# Designing a minibinder for a RelE/ParE family toxin

The target is a type II toxin-antitoxin system RelE/ParE family toxin from Bacillota.

Target sequence: MNVYTYKTAGGKDLIIEFIQSLDKPEKAEGMLILKILKDGSSVELAKLKAERFDGAIWEIKFKNHNRIFFVFENENDIYLLHACKKQKNKTELKDKRLVFQRCKEMLKKR

Starting minibinder: SEEEEDSEEFLEELEELEEEFEDDPFFGEKLAQLRSALESGDRAAFKRVGRQILIRAMRLGLLEEPRFKRLFKLVAKILAQ

The two are predicted to dock like this:
Amino acid sequence: MNVYTYKTAGGKDLIIEFIQSLDKPEKAEGMLILKILKDGSSVELAKLKAERFDGAIWEIKFKNHNRIFFVFENENDIYLLHACKKQKNKTELKDKRLVFQRCKEMLKKR
Amino acid sequence: SEEEEDSEEFLEELEELEEEFEDDPFFGEKLAQLRSALESGDRAAFKRVGRQILIRAMRLGLLEEPRFKRLFKLVAKILAQ
């Protein structure tokens, strides 16, 4: 299973940086989600709180209002688009725009 | 041994499920791969194929269909051994 993360032009992994910035219990859960996405069994993957967000885009919610947004390109390739903490409605609009923009960018690259 | 008898029971259940998926080239092929992995004791392949089936079913919105529920219940039993 190939798990790709959105990176800046300089190679900075924005998904990993977000997760590493979290408090210890949240960080542990975020890192577990990444491990399951990469190498989890069907049982472990089914236990994730993955829901369809919009079109091809999926959302996993985890401890203390954190989210990870991703797409399945196929049964073997997952693209992580964005991760954020949902605190109030104004941050939701900004995050939504980033998710859609990055989805277009990553899928155009192939 | 008890492990060999459990594997034979699981293989029989997989063969029954395989018949229910004969109408779909993707799932039919994947169930045959799942059965082959169980027969050969290749647990890594079994896990990998089971995951591919789940992801395809998720993408197509099929997880609530009875034949998929039965399949993933069986896969979970096998993986728990």

All structures and binding outcomes here are computed by a model, not measured.

## Helix 3 and its neighbours

The first step takes the starting design as its baseline. When F10Y/L11A/R43K/L54Y is applied, predicted contact with the target weakens greatly. Binder L54, on helix 3, normally rests against the target's helical S42, L45 and A46; the other three positions have no stable partner. The variant has no reliable placement on the target, so the responsible mutation is unknown.

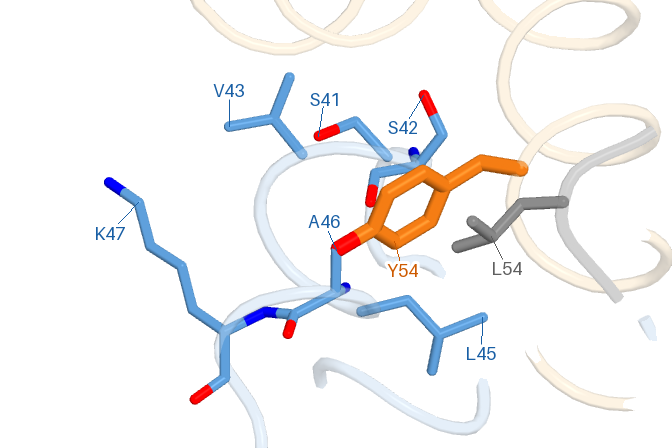
L54Y is overlaid on the baseline pose near target S42, L45 and A46, with the old side chain gray, the new one orange and target residues blue. The close-ups each come from a single predicted structure, whose polar contacts are dashed; the text follows the consensus of the predictions, so the two can differ.

According to the prediction, K47Y/R51L/R56H/R59Y binds far worse than the baseline. In the starting design, binder K47 and R51 hydrogen-bond to the target backbone between I36 and G40, while binder R56 and R59 form salt bridges with target E75. Removing so much positive charge at once may be too costly, but the variant's pose is too uncertain to tell.

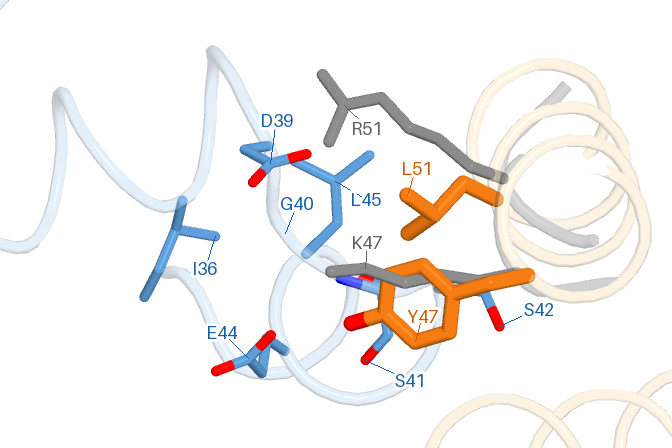
R51L and K47Y are overlaid on the baseline pose beside target D39, G40 and L45.

Predicted affinity for K47G/R51N/L54M/L79M falls sharply, and no dependable complex emerges. Glycine cannot reproduce the hydrogen bond from binder K47 to the backbone of target D39, and asparagine lacks the reach of binder R51. Both are also poor helix formers, which may add to the cost. Binder L79, on helix 4, originally only grazes the target.

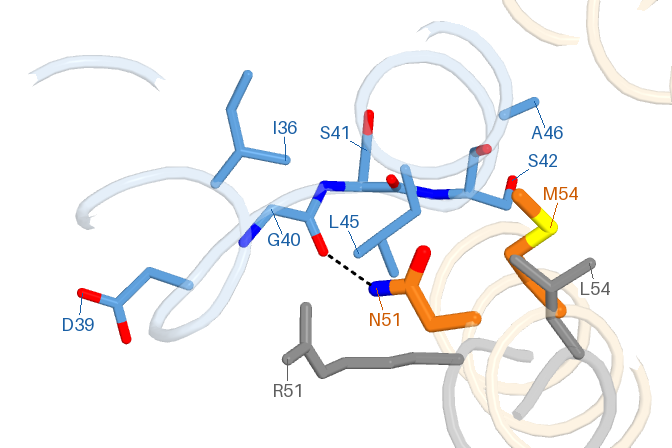
R51N and L54M are shown with target I36, G40, S42 and L45.

If we introduce F26Y/F72V, we expect much looser binding. Binder F26, on helix 2, lies against target E75, while binder F72, on helix 4, has no consistent contact. The model cannot place the variant with confidence. An added hydroxyl could disturb the first site, or the smaller valine could loosen the binder's own packing.

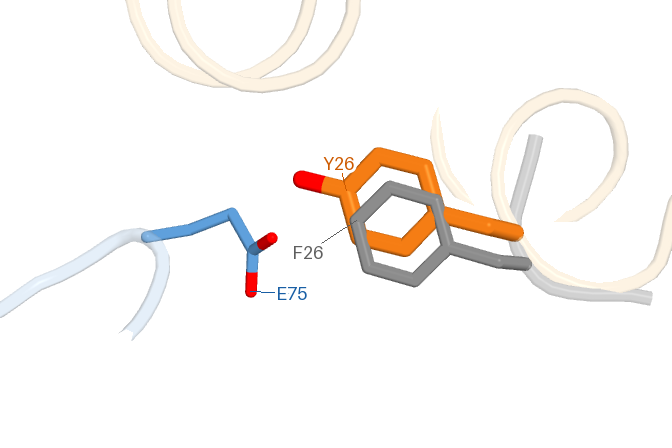
F26Y is overlaid on the baseline pose next to target E75.

## The target's helical patch and E75 loop

When K47L/L54Y/R56Y/V75Q is applied, the modelled interaction weakens greatly. Binder Y54 keeps the leucine's partners and adds a hydrogen bond to the backbone of target A46, and binder Q75 bonds to target S42. However, binder L47 loses the bond to target D39, binder Y56 cannot form the salt bridge with target E75, and binder Q52 leaves target E75 and N76. The new hydrogen bonds apparently do not repay these losses.

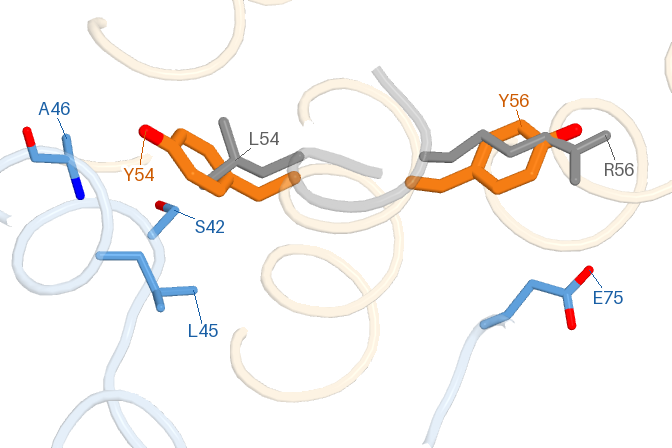
L54Y and R56Y are shown with target S42, L45, A46 and E75.

The prediction has K47R/F72Y binding worse than the baseline. Binder R47 retains the backbone bond to target D39 and gains a salt bridge with target E44, though it no longer leans on G40. Binder Y72 now reaches target A46. These mostly favorable-looking contacts do not explain the decline.

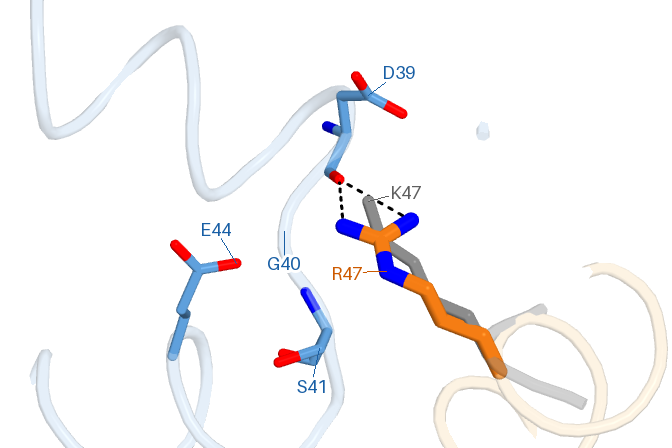
K47R is shown with target D39, G40, S41 and E44.

Predicted affinity for K47R/Q52E/I55L/L79N drops steeply, leaving no trustworthy pose. In the baseline, binder Q52 touches target E75 and hydrogen-bonds to N76, so a glutamate here plausibly meets charge repulsion. Leucine also reshapes binder position 55, where isoleucine fits against target L45, F72 and E75.

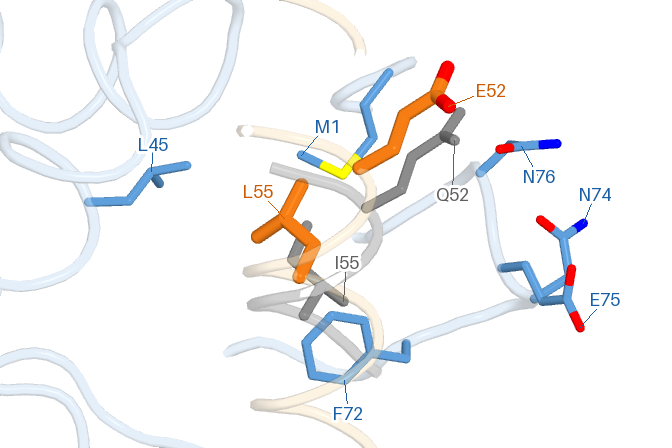
I55L and Q52E are shown with target L45, F72, E75 and N76.

With F26Y/G50M/L54N/L79Y, we expect far looser binding, and the model settles on no clear arrangement. Binder G50 just brushes target S42, so methionine may crowd that spot. Asparagine at binder position 54 would put a small polar group against the nonpolar target L45 and A46. Either could contribute, as could the two tyrosines.

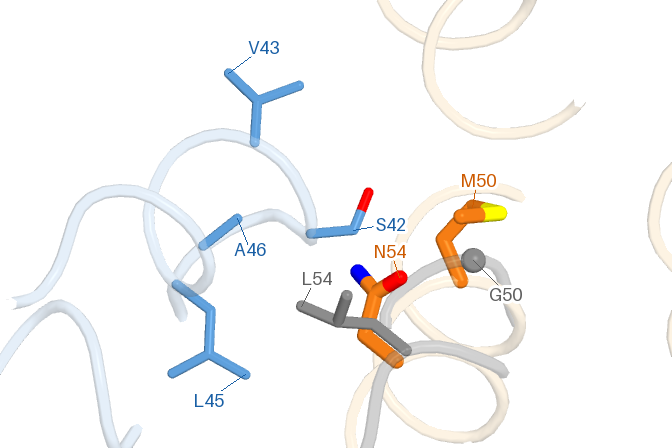
L54N and G50M are overlaid on the baseline pose beside target S42, V43, L45 and A46.

## The aromatic face of the target's sheet

Applying F26M/M58K should greatly weaken predicted contact with the target. Binder M58 lies on target W58 and F72, aromatic strand residues that suit a flexible, nonpolar thioether. Lysine would bring a charge to this oily surface, a plausible penalty. The ring of binder F26 disappears too, and without a credible pose the effects cannot be separated.

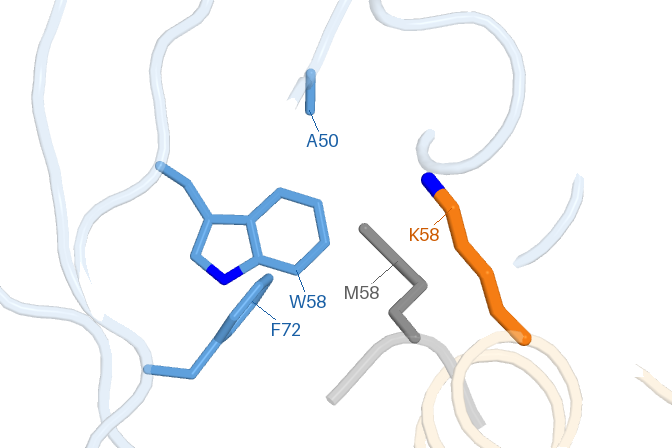
M58K is overlaid on the baseline pose against target A50, W58 and F72.

According to the prediction, R59H/V75A binds much worse than the baseline, with no well-defined complex. Binder R59 stretches across target F72 and N74, bonds to the backbone of E73 and pairs with E75; its own backbone bonds to target R52. A short, rigid histidine may fit that path poorly. Binder V75 only skims target S42, although shrinking it could affect the binder's fold.

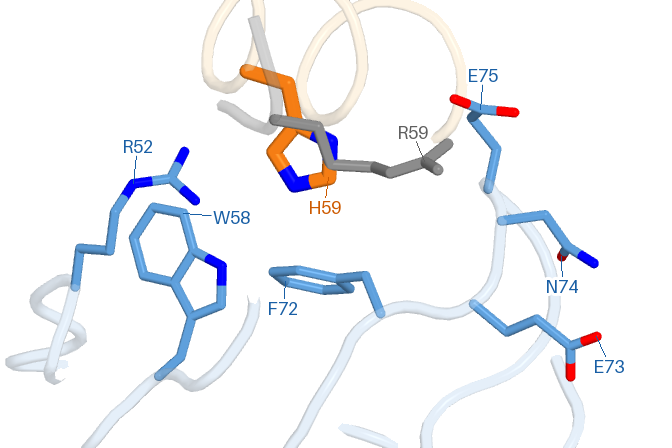
R59H is overlaid on the baseline pose near target R52, F72, N74 and E75.

Predicted affinity for R56S/M58V/R59H/V75H goes down heavily, and the pose is again unresolved. Both binder arginines that pair with target E75 are gone, and valine at binder position 58 has less reach toward target W58 and F72. Shortening these neighbours together probably leaves this end of helix 3 with little to hold.

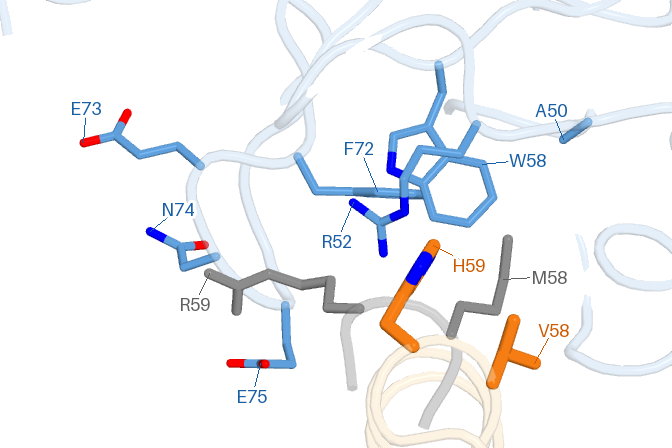
R59H and M58V are overlaid on the baseline pose beside target W58, F72 and E75.

If we introduce Q52I/I55E/R56A/M58E, the model foresees much looser binding and finds no convincing placement. Glutamates replace the binder side chains that cover target L45, W58 and F72, while binder positions 52 and 56 lose their polar links to target N76 and E75. Burying negative charge near an already acidic loop is a likely cost.

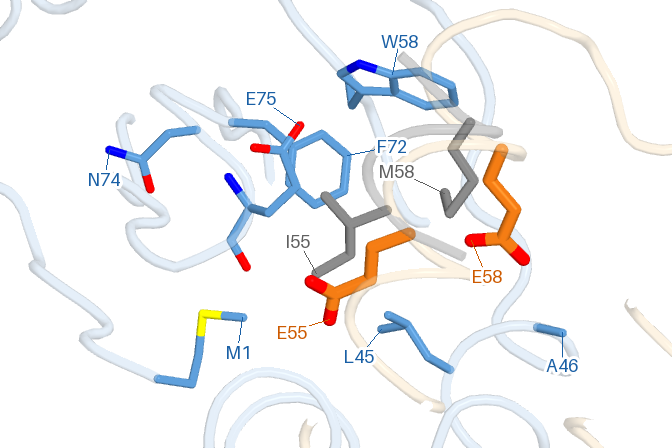
I55E and M58E are overlaid on the baseline pose among target L45, W58, F72 and E75.

## Packing around target S42 and L45

When L54V/L79F is applied, computed binding weakens greatly. Binder V54 still meets target S42, L45 and A46, but binder F79 makes no lasting contact. Elsewhere, binder F26 and Q52 slip off target E75 and binder K47 off target S41, while binder I55 picks up target M1. The smaller residue at 54 may seat the helix differently, though the phenylalanine could also be responsible.

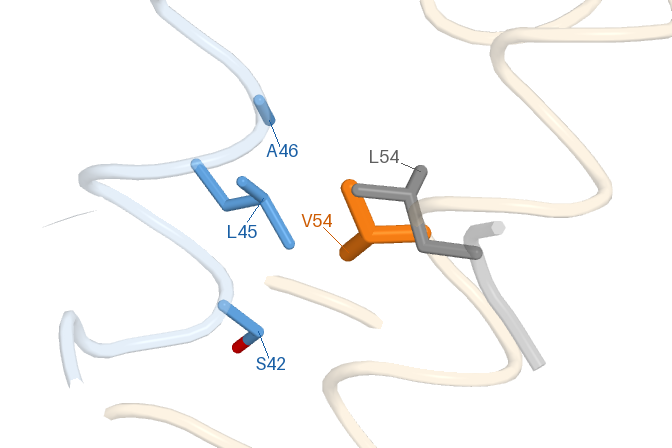
L54V is shown against target S42, L45 and A46.

By the model's account, F72K/A76L binds far worse than the baseline and has no secure pose. On helix 4, binder F72 has no regular target partner and binder A76 only just reaches target V43. Their sparse contacts explain little; a new charge and extra bulk may disturb how this helix sits.

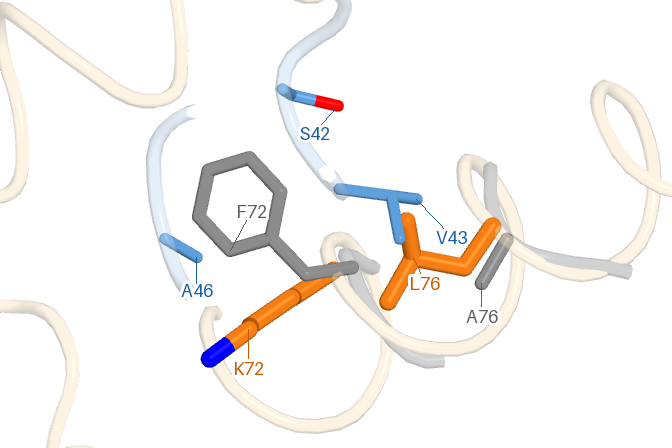
A76L and F72K are overlaid on the baseline pose near target S42, V43 and A46.

Predicted affinity for I55V/L60N stays about the same. Binder V55 keeps target F72 and E75 and trades L45 for M1, while binder position 60 remains out of contact. Binder R51 loses its backbone bonds to target I36 and L37, which suggests they are dispensable. Valine appears to preserve enough of isoleucine's branched, nonpolar surface, but the starting design remains the baseline.

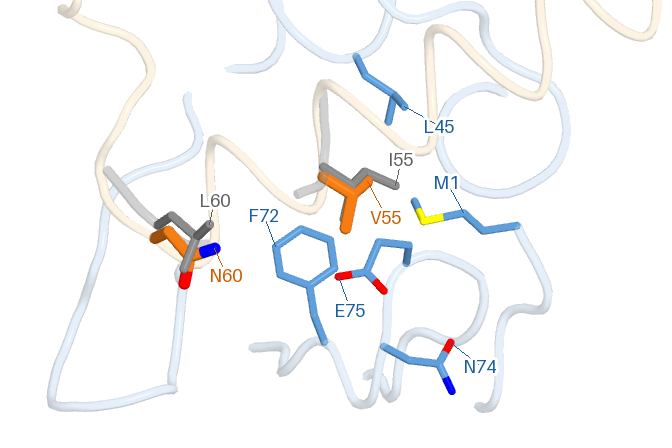
I55V and L60N are shown with target M1, L45, F72 and E75.

If we introduce L54Y/I55V, we expect tighter binding, and this variant becomes the baseline. Binder Y54 presents a broader surface to target S42, L45 and A46. Binder V55 holds target F72 and E75 while releasing L45, and binder F72 now meets target S42. The previous step hints that tyrosine supplies the gain, perhaps with room made by valine, though neither is tested alone. The earlier losses with L54Y may therefore reflect its companion mutations.

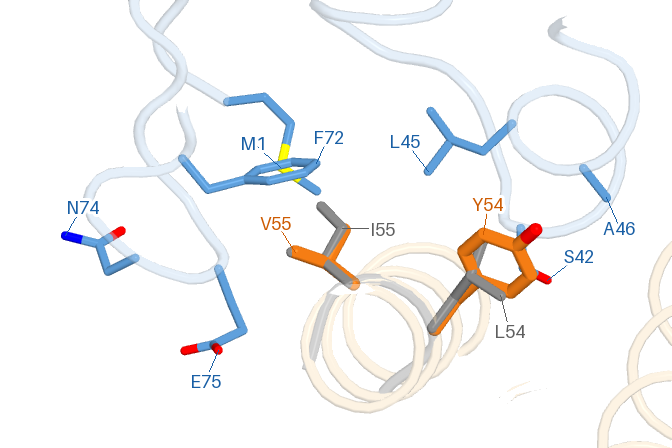
I55V and L54Y are shown with target S42, L45, A46, F72 and E75.

When D6N/L31M/R51V/R59M is applied to this new baseline, predicted contact with the target strengthens, and all four mutations are kept. Binder V51 gives up arginine's backbone hydrogen bonds and nestles against target S41 and L45. Binder M59 loses the salt bridge with target E75 but retains the packing on target F72 and N74 and the backbone bond to target R52. Binder K47 gains contact with target G40 and binder V55 with target M1, while binder R56 no longer lies against target E75. Binder positions 6 and 31 stay off the interface.

Nonpolar packing may serve these sites better than charged groups, which are costly to strip of water, although no single mutation can take the credit. Unlike the histidine and tyrosine tried at binder position 59, methionine preserves arginine's slender, flexible shape.

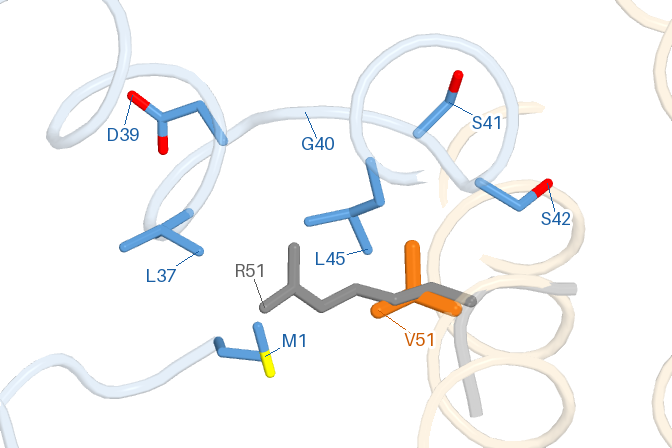
R51V is shown with target M1, G40, S41 and L45.

## The whole interface

The best design carries D6N/L31M/R51V/L54Y/I55V/R59M. It is predicted to bind far better than the start, with a confidently modelled interface.

Its sequence: SEEEENSEEFLEELEELEEEFEDDPFFGEKMAQLRSALESGDRAAFKRVGVQIYVRAMMLGLLEEPRFKRLFKLVAKILAQ

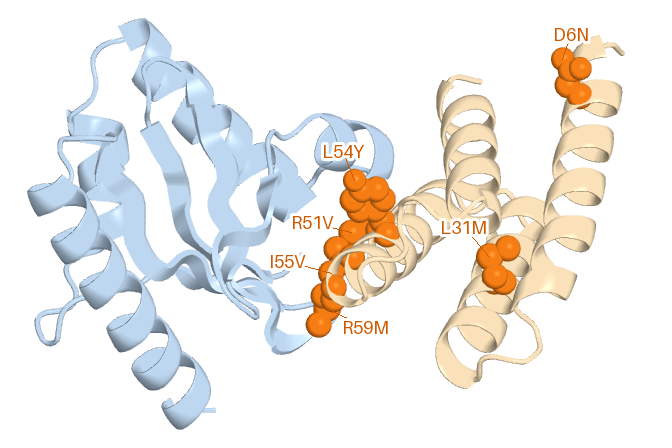
The whole final complex shows the target in pale blue, the binder in pale orange and the side chains that differ from the start as orange spheres.

The predictions favor a largely nonpolar face on binder helix 3, spanning the target's helical patch and aromatic sheet. Binder position 54 suits tyrosine over target S42, L45 and A46, with compact valines at binder positions 51 and 55. Binder positions 58 and 59 suit flexible methionines, the first against target W58 and F72, the second along target F72 and N74.

At the edges, the favored design keeps binder K47 bonded to the backbone of target D39, binder Q52 bonded to target N76, and binder F26 and F72 against target E75 and S42, respectively. It also retains binder R56, which is replaced only in variants predicted to bind much worse.

The predictions argue against charges at binder positions 55 and 58, an acid at 52, a small side chain at 54, rings at 59 and changes to helix 4, though each caution rests on combined mutations. They give no assurance that an extra salt bridge or hydrogen bond helps; on this target, they appear to favor well-fitted nonpolar packing.